User: The target is the putative addiction module antidote protein from Ottowia beijingensis, and a 79-residue minibinder is the first template.
Target sequence: MALELQDEQRTIRIKTRPFDMANYLGSEAEITEYLRQALEDGDPAELAAALGDIARARGMTQLARDTGLSRESLYESLSGERAPSSETLFKVIRAMGYKLSLQARP
Starting binder sequence: MNYLKELKEVYEEAREALKGNKDLAKRIKRLYKQAVRMMKTFDLLQPKMDEESQKKREEAKVDVMDEFVEEIEEIVKEQ

The two are predicted to dock like this:
Amino acid sequence: MALELQDEQRTIRIKTRPFDMANYLGSEAEITEYLRQALEDGDPAELAAALGDIARARGMTQLARDTGLSRESLYESLSGERAPSSETLFKVIRAMGYKLSLQARP
Amino acid sequence: MNYLKELKEVYEEAREALKGNKDLAKRIKRLYKQAVRMMKTFDLLQPKMDEESQKKREEAKVDVMDEFVEEIEEIVKEQ
């Protein structure tokens, strides 16, 4: 008998899984598009939150290593509770493998 | 299913229920923006994927929606 309950660890998954968009960023294409949309939002706190989602999807320890920032500093800076410094944003974006460029708006 | 419309409806109902609680209202707004961003990412990329990947992303959309609703409901209960 194949119980529908084999995906049923489902009860466990559904009831214990926190809301965390990092769980859904499973490819570089998704990560890049997710970041692109956060940049279009124009709110630095939302950009920081999106970078936080990406950092958790890729690994916060590695980002700390690549930026030279402590994990605690990154958690605070990328929480979305406030806008981080421009220095932190540039360091994180570069460490994630992106280059910033300008595109004139129409 | 238009998940963006459903997200908005759930968010607006919760926002009304939480009026007068600025901290919780900010919290649900961030969750809403995160969920919208994820849905738009899936909407853009899903049609370009093979059939199996499209199915997995459709399931992920359902999961995002369900998790959003659950989290919103827990926050509304907290007040």
């Amino acid at each position: 008998m194949a119980l529908e309950l084999q995906d049923e660890q489902r009860t466990i998954r559904i009831k214990t899984r926190p809301f965390d968009m990092a769980n859904y960023l499973g490819s570089e294409a998704e990560i890049t598009e997710y970041l692109r949309q956060a940049l279009e939002d124009g709110d630095p706190a939302e950009l920081a939150a999106a970078l936080g989602d990406i950092a958790r999807a890729r690994g916060m320890t590695q980002l700390a290593r690549d930026t030279g920032l402590s994990r605690e500093s990154l958690y605070e800076s990328l929480s979305g509770e406030r806008a981080p410094s421009s220095e932190t944003l540039f360091k994180v974006i570069r460490a994630m493998g992106y280059k910033l460029s300008l595109q004139a708006r129409p | 299913m238009n998940y963006l419309k459903e997200l908005k409806e759930v968010y607006e109902e919760a926002r009304e229920a939480l009026k007068g609680n600025k901290d919780l209202a900010k919290r649900i707004k961030r969750l809403y923006k995160q969920a919208v961003r994820m849905m738009k990412t899936f909407d853009l990329l899903q049609p370009k994927m093979d059939e199996e990947s499209q199915k997995k992303r459709e399931e992920a959309k359902v999961d995002v929606m369900d998790e959003f609703v659950e989290e919103i409901e827990e926050i509304v209960k907290e007040q």
All structures here are computed models, and every gain, loss or absence of change is a computational estimate, not a measurement. The first design makes the swap A35I, in the binder's helix 2. What does it do?

Reply: Predicted affinity stays about level, so the template is unchanged. A35 rests against the target's F19. I35 makes only light contact with F19 and the target's M21, so the larger side chain brings no firmer grip. Nearby, the binder's R30 loses its salt bridge with the target's E81, while T41 gains an H-bond to the target's Q37. These mixed changes may roughly cancel.

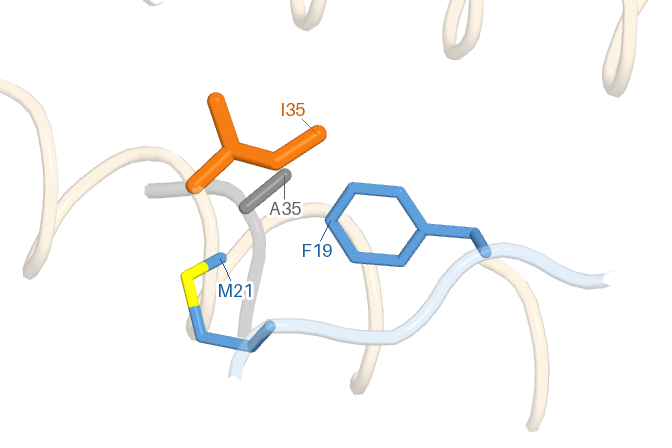
A35I in close-up, with the old side chain in gray, the new one in orange and the target's F19 and M21 in blue. Each close-up shows one of several predicted models, with close polar atoms joined by dashes; the discussion ignores those that don't recur across predictions.

User: Next is L31K/E70L, one swap in helix 2 and one in helix 3. How does the pair fare?

Reply: The modelled interaction is essentially as strong as before, and the template stays as it was. L31 sits against the target's F19, and K31 loses that contact. Position 70 has no lasting contact with the target as either E or L. Elsewhere, the binder's R37 picks up a salt bridge with the target's D53 and an H-bond to its Y34, which may make up for the lost greasy contact.

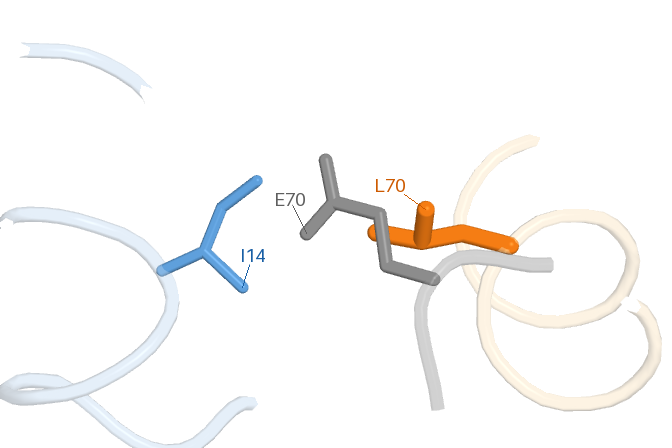
E70L in close-up, with the target's I14.

User: What if L31 becomes aromatic and Q34 becomes charged, as L31W/Q34R?

Reply: This design is predicted to diminish binding, so neither swap is kept. W31 still covers the target's F19. Q34 has an H-bond to the target's D53; R34 replaces it with a salt bridge to the same residue, but also lies close to the target's R56. That repulsion between like charges is a plausible cost, though the two swaps can't be judged apart.

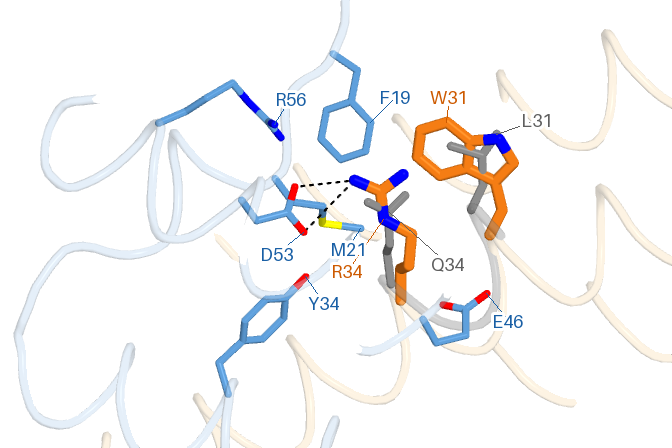
L31W and Q34R in close-up, with the target's F19, M21, Y34, E46, D53 and R56.

User: E67 is in helix 3. Does shortening it with E67D matter?

Reply: Hardly: predicted affinity is about the same, and the template carries on unchanged. E67 has a salt bridge with the target's R17 and an H-bond to its Y24. D67 keeps both and also touches the target's F19. The likely reason for the tie is that the negative charge survives the swap.

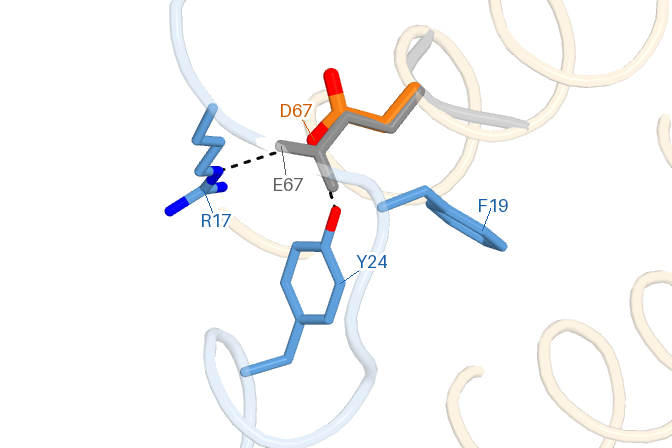
E67D in close-up, with the old binder laid onto the new pose and the target's R17, F19 and Y24.

User: Further along helix 3, E71Y puts an aromatic ring near the target's F19. What is the effect?

Reply: The modelled interaction gets weaker, and E71 stays in the template. Both E71 and Y71 lie against F19, so the direct contact doesn't explain the result. Around it, though, the binder's A35 loses F19, A60 loses the target's Y24 and V64 loses its M21. Perhaps the bulkier ring disturbs its neighbours.

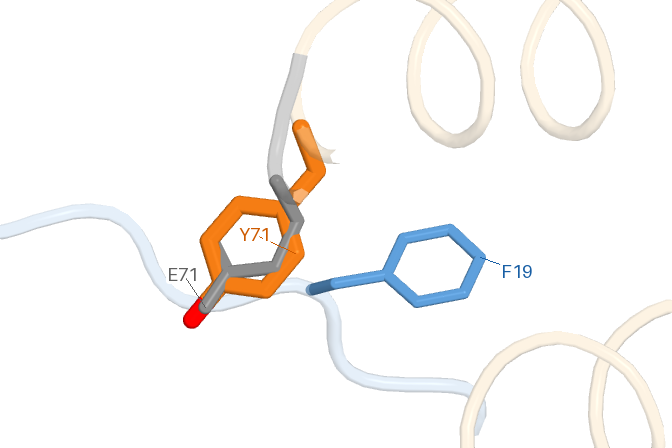
E71Y in close-up, with the target's F19.

User: Back in helix 2, M38 touches several target residues. What does M38V do?

Reply: No real change in binding is predicted, and the template keeps M38. The methionine reaches the target's M21, Y24, L25 and Y34. The shorter V38 gives up Y24 but holds the other three. It is still a greasy side chain among largely greasy neighbours, which probably explains why the swap is tolerated.

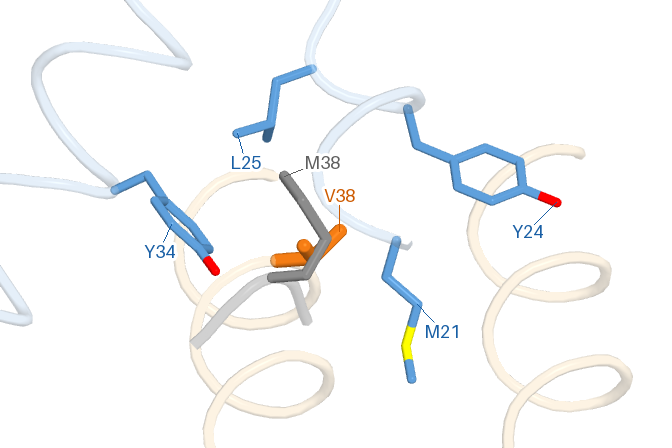
M38V in close-up, with the target's M21, Y24, L25 and Y34.

User: And V64L, which lengthens a greasy side chain in helix 3?

Reply: This one is predicted to boost binding, so L64 enters the template. V64 touches the target's M21 and Y24. L64 keeps both, adds F19, and its backbone gains an H-bond to Y24. The extra size probably fills this greasy patch better. Not every contact improves: the binder's K33 loses its salt bridge with the target's D41.

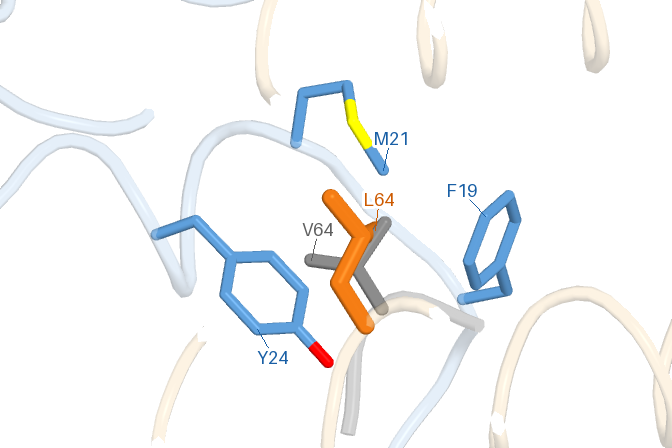
V64L in close-up, with the target's F19, M21 and Y24.

User: With L64 in place, consider R37F/T41R, both in helix 2. What happens?

Reply: Predicted affinity falls sharply, and the binder shifts its pose on the target. Both swaps are dropped. R37 has a salt bridge with the target's E46, which F37 cannot form, although it does touch M21, E33, Y34 and Q37. T41 has an H-bond to the target's Q37; R41 loses it and only grazes A29, E30 and E33. The lost charge pairing at 37 may be part of the problem, but the pair leaves the blame unassigned.

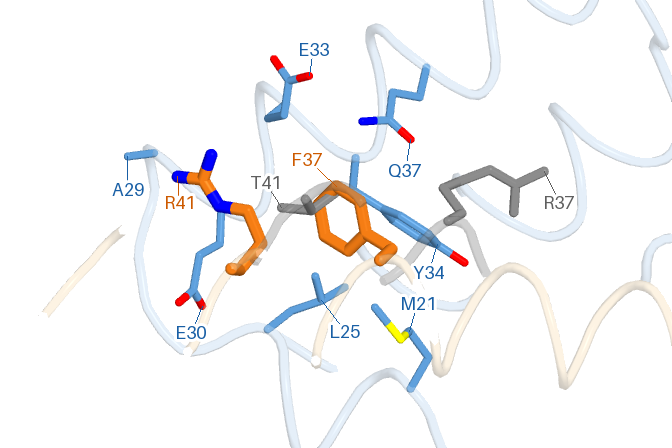
R37F and T41R in close-up, with the target's M21, L25, A29, E30, E33, Y34 and Q37.

User: F68 is in helix 3, against the target's F19. How does F68Y compare?

Reply: It comes out level with the template, which keeps F68. Y68 has a looser hold on F19 than F68 does, and the binder's Q34 loses touch with the target's M21. Since the ring is kept and only a hydroxyl is added, a small effect is unsurprising.

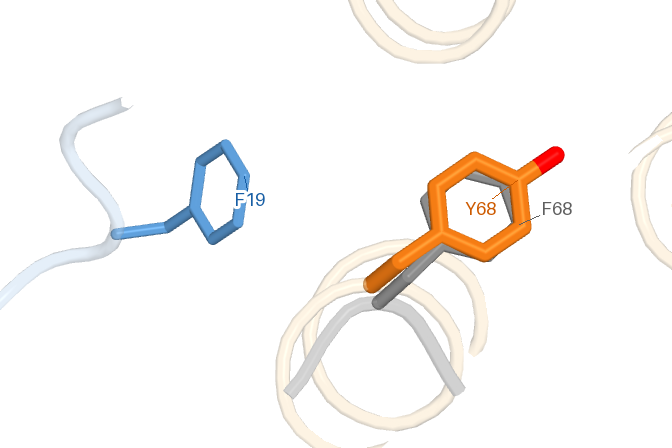
F68Y in close-up, with the target's F19.

User: What about M38Y/E74W, which adds one aromatic in each of helices 2 and 3?

Reply: The pair is predicted to destabilize the complex, and the template stands. Y38 keeps the target's M21 and Y24 but loses L25 and Y34. E74 has a salt bridge with the target's K15; W74 merely lies against K15 and R13. Losing that charge pair may hurt, as may the stiffer ring at 38, and the design doesn't say which matters more.

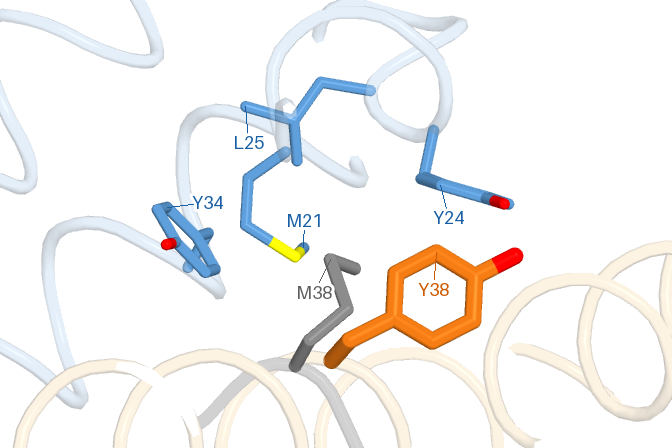
M38Y in close-up, with the target's M21, Y24, L25 and Y34.

User: Position 64 now holds leucine. Does L64Y suit it?

Reply: No, the modelled interaction becomes far weaker, and L64 stays. Y64 touches the same three target residues, F19, M21 and Y24, but the backbone H-bonds from binder positions 63 and 64 to Y24 are both gone. One inference is that the larger, more polar side chain fits poorly in a spot that suits leucine.

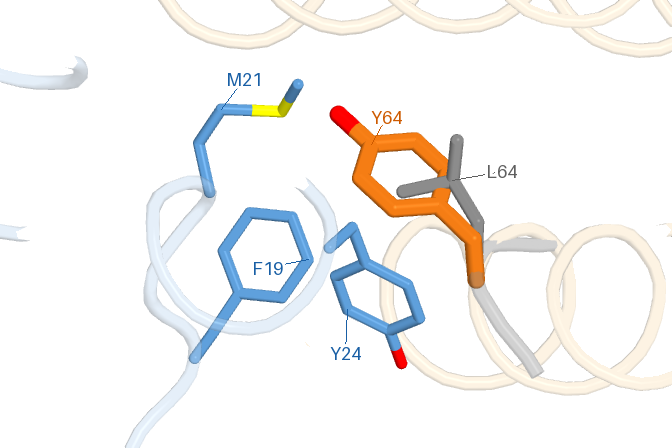
L64Y in close-up, with the target's F19, M21 and Y24.

User: Then K40L/T41L makes two neighbours in helix 2 greasy. What is the outcome?

Reply: Predicted affinity drops steeply, so K40 and T41 remain. Position 40 only brushes the target's Q37 either way. L41 reaches the target's E30, E33 and Y34, but the H-bond that T41 makes to Q37 is lost. A greasy side chain beside two acids is a poor match, which may explain some of the drop. The swaps aren't tested separately.

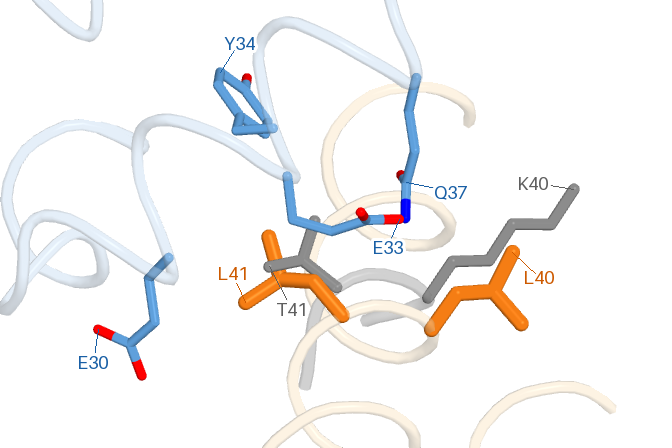
K40L and T41L in close-up, with the target's E30, E33, Y34 and Q37.

User: How about R30V/Q34D, also in helix 2?

Reply: Binding is predicted to be much weaker, and the template is kept. R30 forms a salt bridge with the target's E81, and its side chain has an H-bond to the backbone of G80; V30 loses all lasting contact. Q34 has an H-bond to the target's D53, whereas D34 sets a second negative charge near it. Lost attraction at 30 and repulsion at 34 could each contribute.

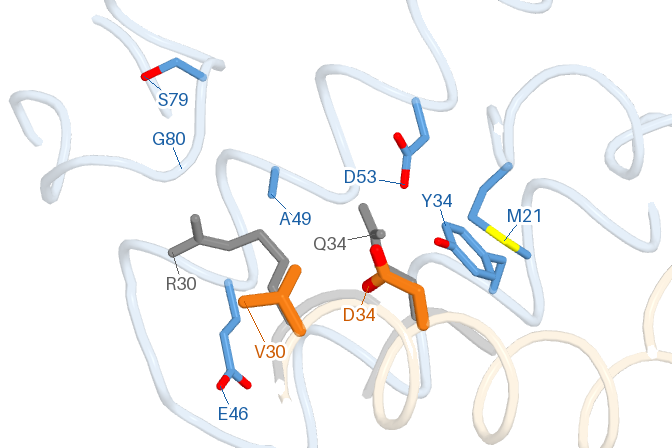
R30V and Q34D in close-up, with the target's M21, Y34, E46, A49, D53, S79 and G80.

User: Now T41H/M49Y, with the second swap in a loop. Does it help?

Reply: Far from it: this design is predicted to diminish binding severely, and neither swap is carried forward. H41 touches the target's E30, E33 and Y34 but lacks T41's H-bond to Q37. M49 only grazes E30, and Y49 doesn't hold on to anything. The binder's R37 also loses Q37 and A38, and M38 loses Y34. The bulk of H41 may crowd this spot, though M49Y could share the blame.

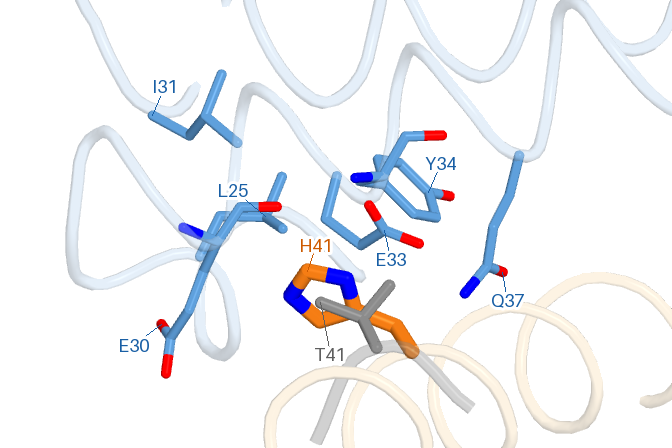
T41H in close-up, with the target's L25, E30, I31, E33, Y34 and Q37.

User: Q34W is a single swap in helix 2. What does it show?

Reply: It is predicted to weaken the complex greatly, so Q34 stays. Q34 touches the target's M21 and has an H-bond to its D53. W34 turns to F19 instead, and the binder's E71 and E74 both lose salt bridges with the target's K15. The likeliest reason is that a large, mostly greasy ring can't replace glutamine's polar link to D53.

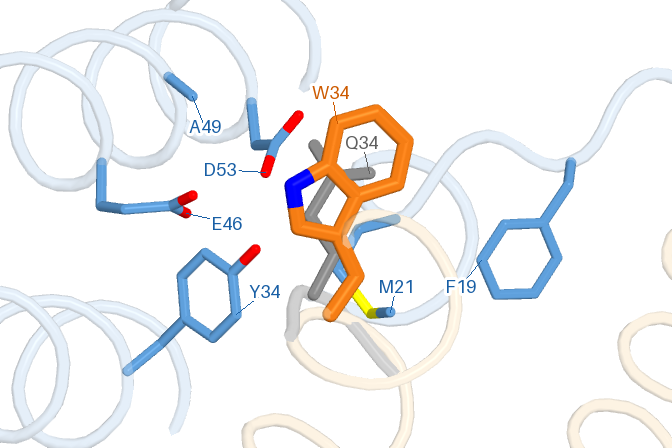
Q34W in close-up, with the target's F19, M21, Y34, E46, A49 and D53.

User: In helix 3, what does R57M/L64R do?

Reply: Predicted affinity plunges, and the template keeps R57 and L64. R57 has a salt bridge with the target's E30; M57 still touches E30 but has no charge to pair with it. R64 keeps F19 and loses M21, Y24 and the backbone H-bond to Y24. Putting a charge in a greasy patch is probably costly, but R57M may add to the loss.

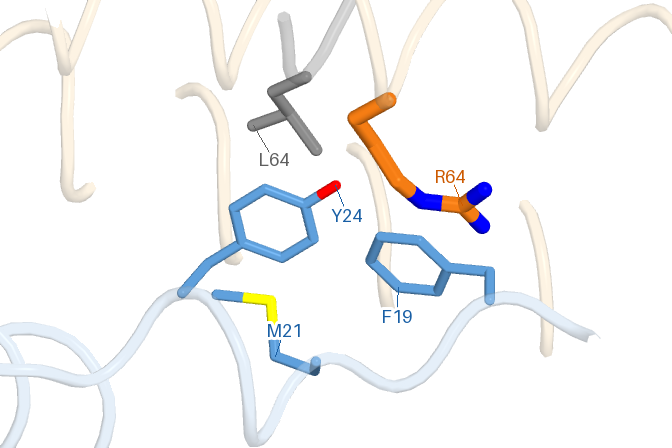
L64R in close-up, with the target's F19, M21 and Y24.

User: Consider T41A/E73K, a smaller residue in helix 2 and a reversed charge in helix 3.

Reply: Here predicted affinity rises, and both swaps join L64 in the template. A41 keeps the target's E33 but gives up E30 and the H-bond to Q37. K73 lightly meets the target's E8, where E73 has no lasting contact. The binder's R30 gains a salt bridge with the target's E46, and K33 gains one with D41. Less bulk at 41 may let helix 2 settle closer, but the gain belongs to the pair.

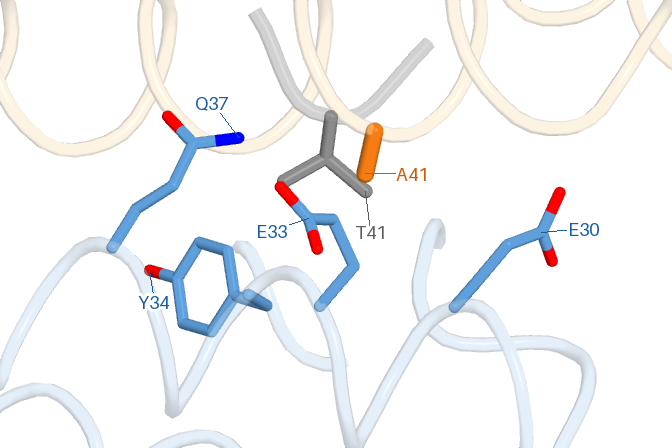
T41A in close-up, with the target's E30, E33, Y34 and Q37.

User: What if F42 in helix 2 becomes proline, as F42P?

Reply: The modelled interaction gets much weaker, so F42 is retained. F42 lies against the target's Y24 and E30; P42 loses Y24 and only skims E30. The salt bridge between the binder's R57 and E30 goes too. Besides removing an aromatic ring, proline tends to break helices, which is a likely cause.

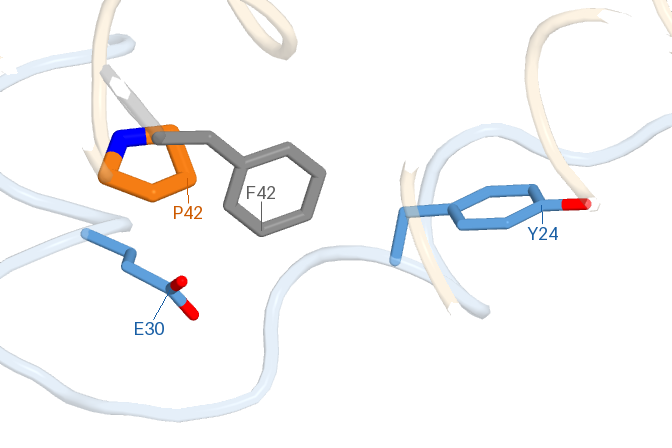
F42P in close-up, with the target's Y24 and E30.

User: And D63P, a proline in helix 3?

Reply: It is predicted to diminish binding, and D63 remains. The backbone H-bond from position 63 to the target's Y24 is still there, so that contact isn't the explanation. The binder's M38 loses the target's Y34, however, and F42 loses Y24. Proline may strain the helix and upset these neighbours.

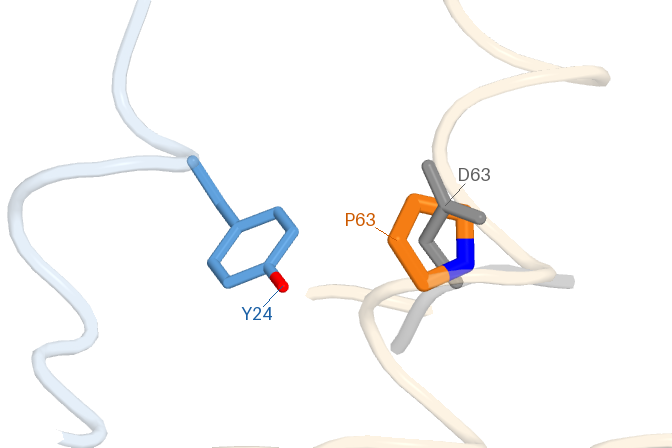
D63P in close-up, with the target's Y24.

User: Which design is the best overall, and what does this target want from a binder?

Reply: The best is the template carrying V64L/T41A/E73K, with a predicted affinity far above that of the starting binder.
Final binder sequence: MNYLKELKEVYEEAREALKGNKDLAKRIKRLYKQAVRMMKAFDLLQPKMDEESQKKREEAKVDLMDEFVEEIKEIVKEQ

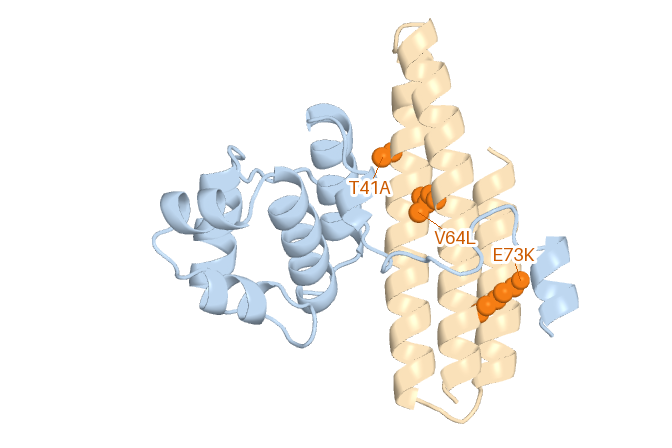
The whole final complex, with the target in pale blue, the binder in pale orange and the side chains that differ from the start as orange spheres.

The predictions favor a greasy core flanked by matched charges. At the core, the target's F19, M21 and Y24 want a mid-sized greasy side chain at binder position 64: leucine does better than valine, tyrosine does far worse, and arginine fails in a paired design. Position 38 accepts methionine or valine, while tyrosine is doubtful because it was tried only alongside E74W. F42 serves Y24 and E30, and its loss to proline is costly.

Around the core, the target's acids call for positive side chains on the binder. In the final model, R30 pairs with E46, K33 with D41, R37 with D41 and E46, and R57 with E30. Losing the charge at 30, 37 or 57 goes with large predicted drops, always in paired designs; K33 is never swapped. On helix 3, an acid at 67 suits the target's R17, and aspartate works as well as glutamate.

Position 34 favors glutamine, which is polar but uncharged, next to D53. Tryptophan alone is very poor there, and arginine and aspartate both appear in weaker pairs. Position 41 seems to want something small: alanine is part of a gain, while arginine, leucine and histidine all appear in much weaker pairs. Positions 31, 35 and 68 look more forgiving, since a change at each can leave predicted binding level.

What to avoid, then, is bulk at 41, charge or an aromatic ring at 64, tyrosine at 71, and proline within either helix at 42 or 63. Touching the same target residues is also not enough: Y64 meets all three that L64 does, and is still predicted to bind far less well.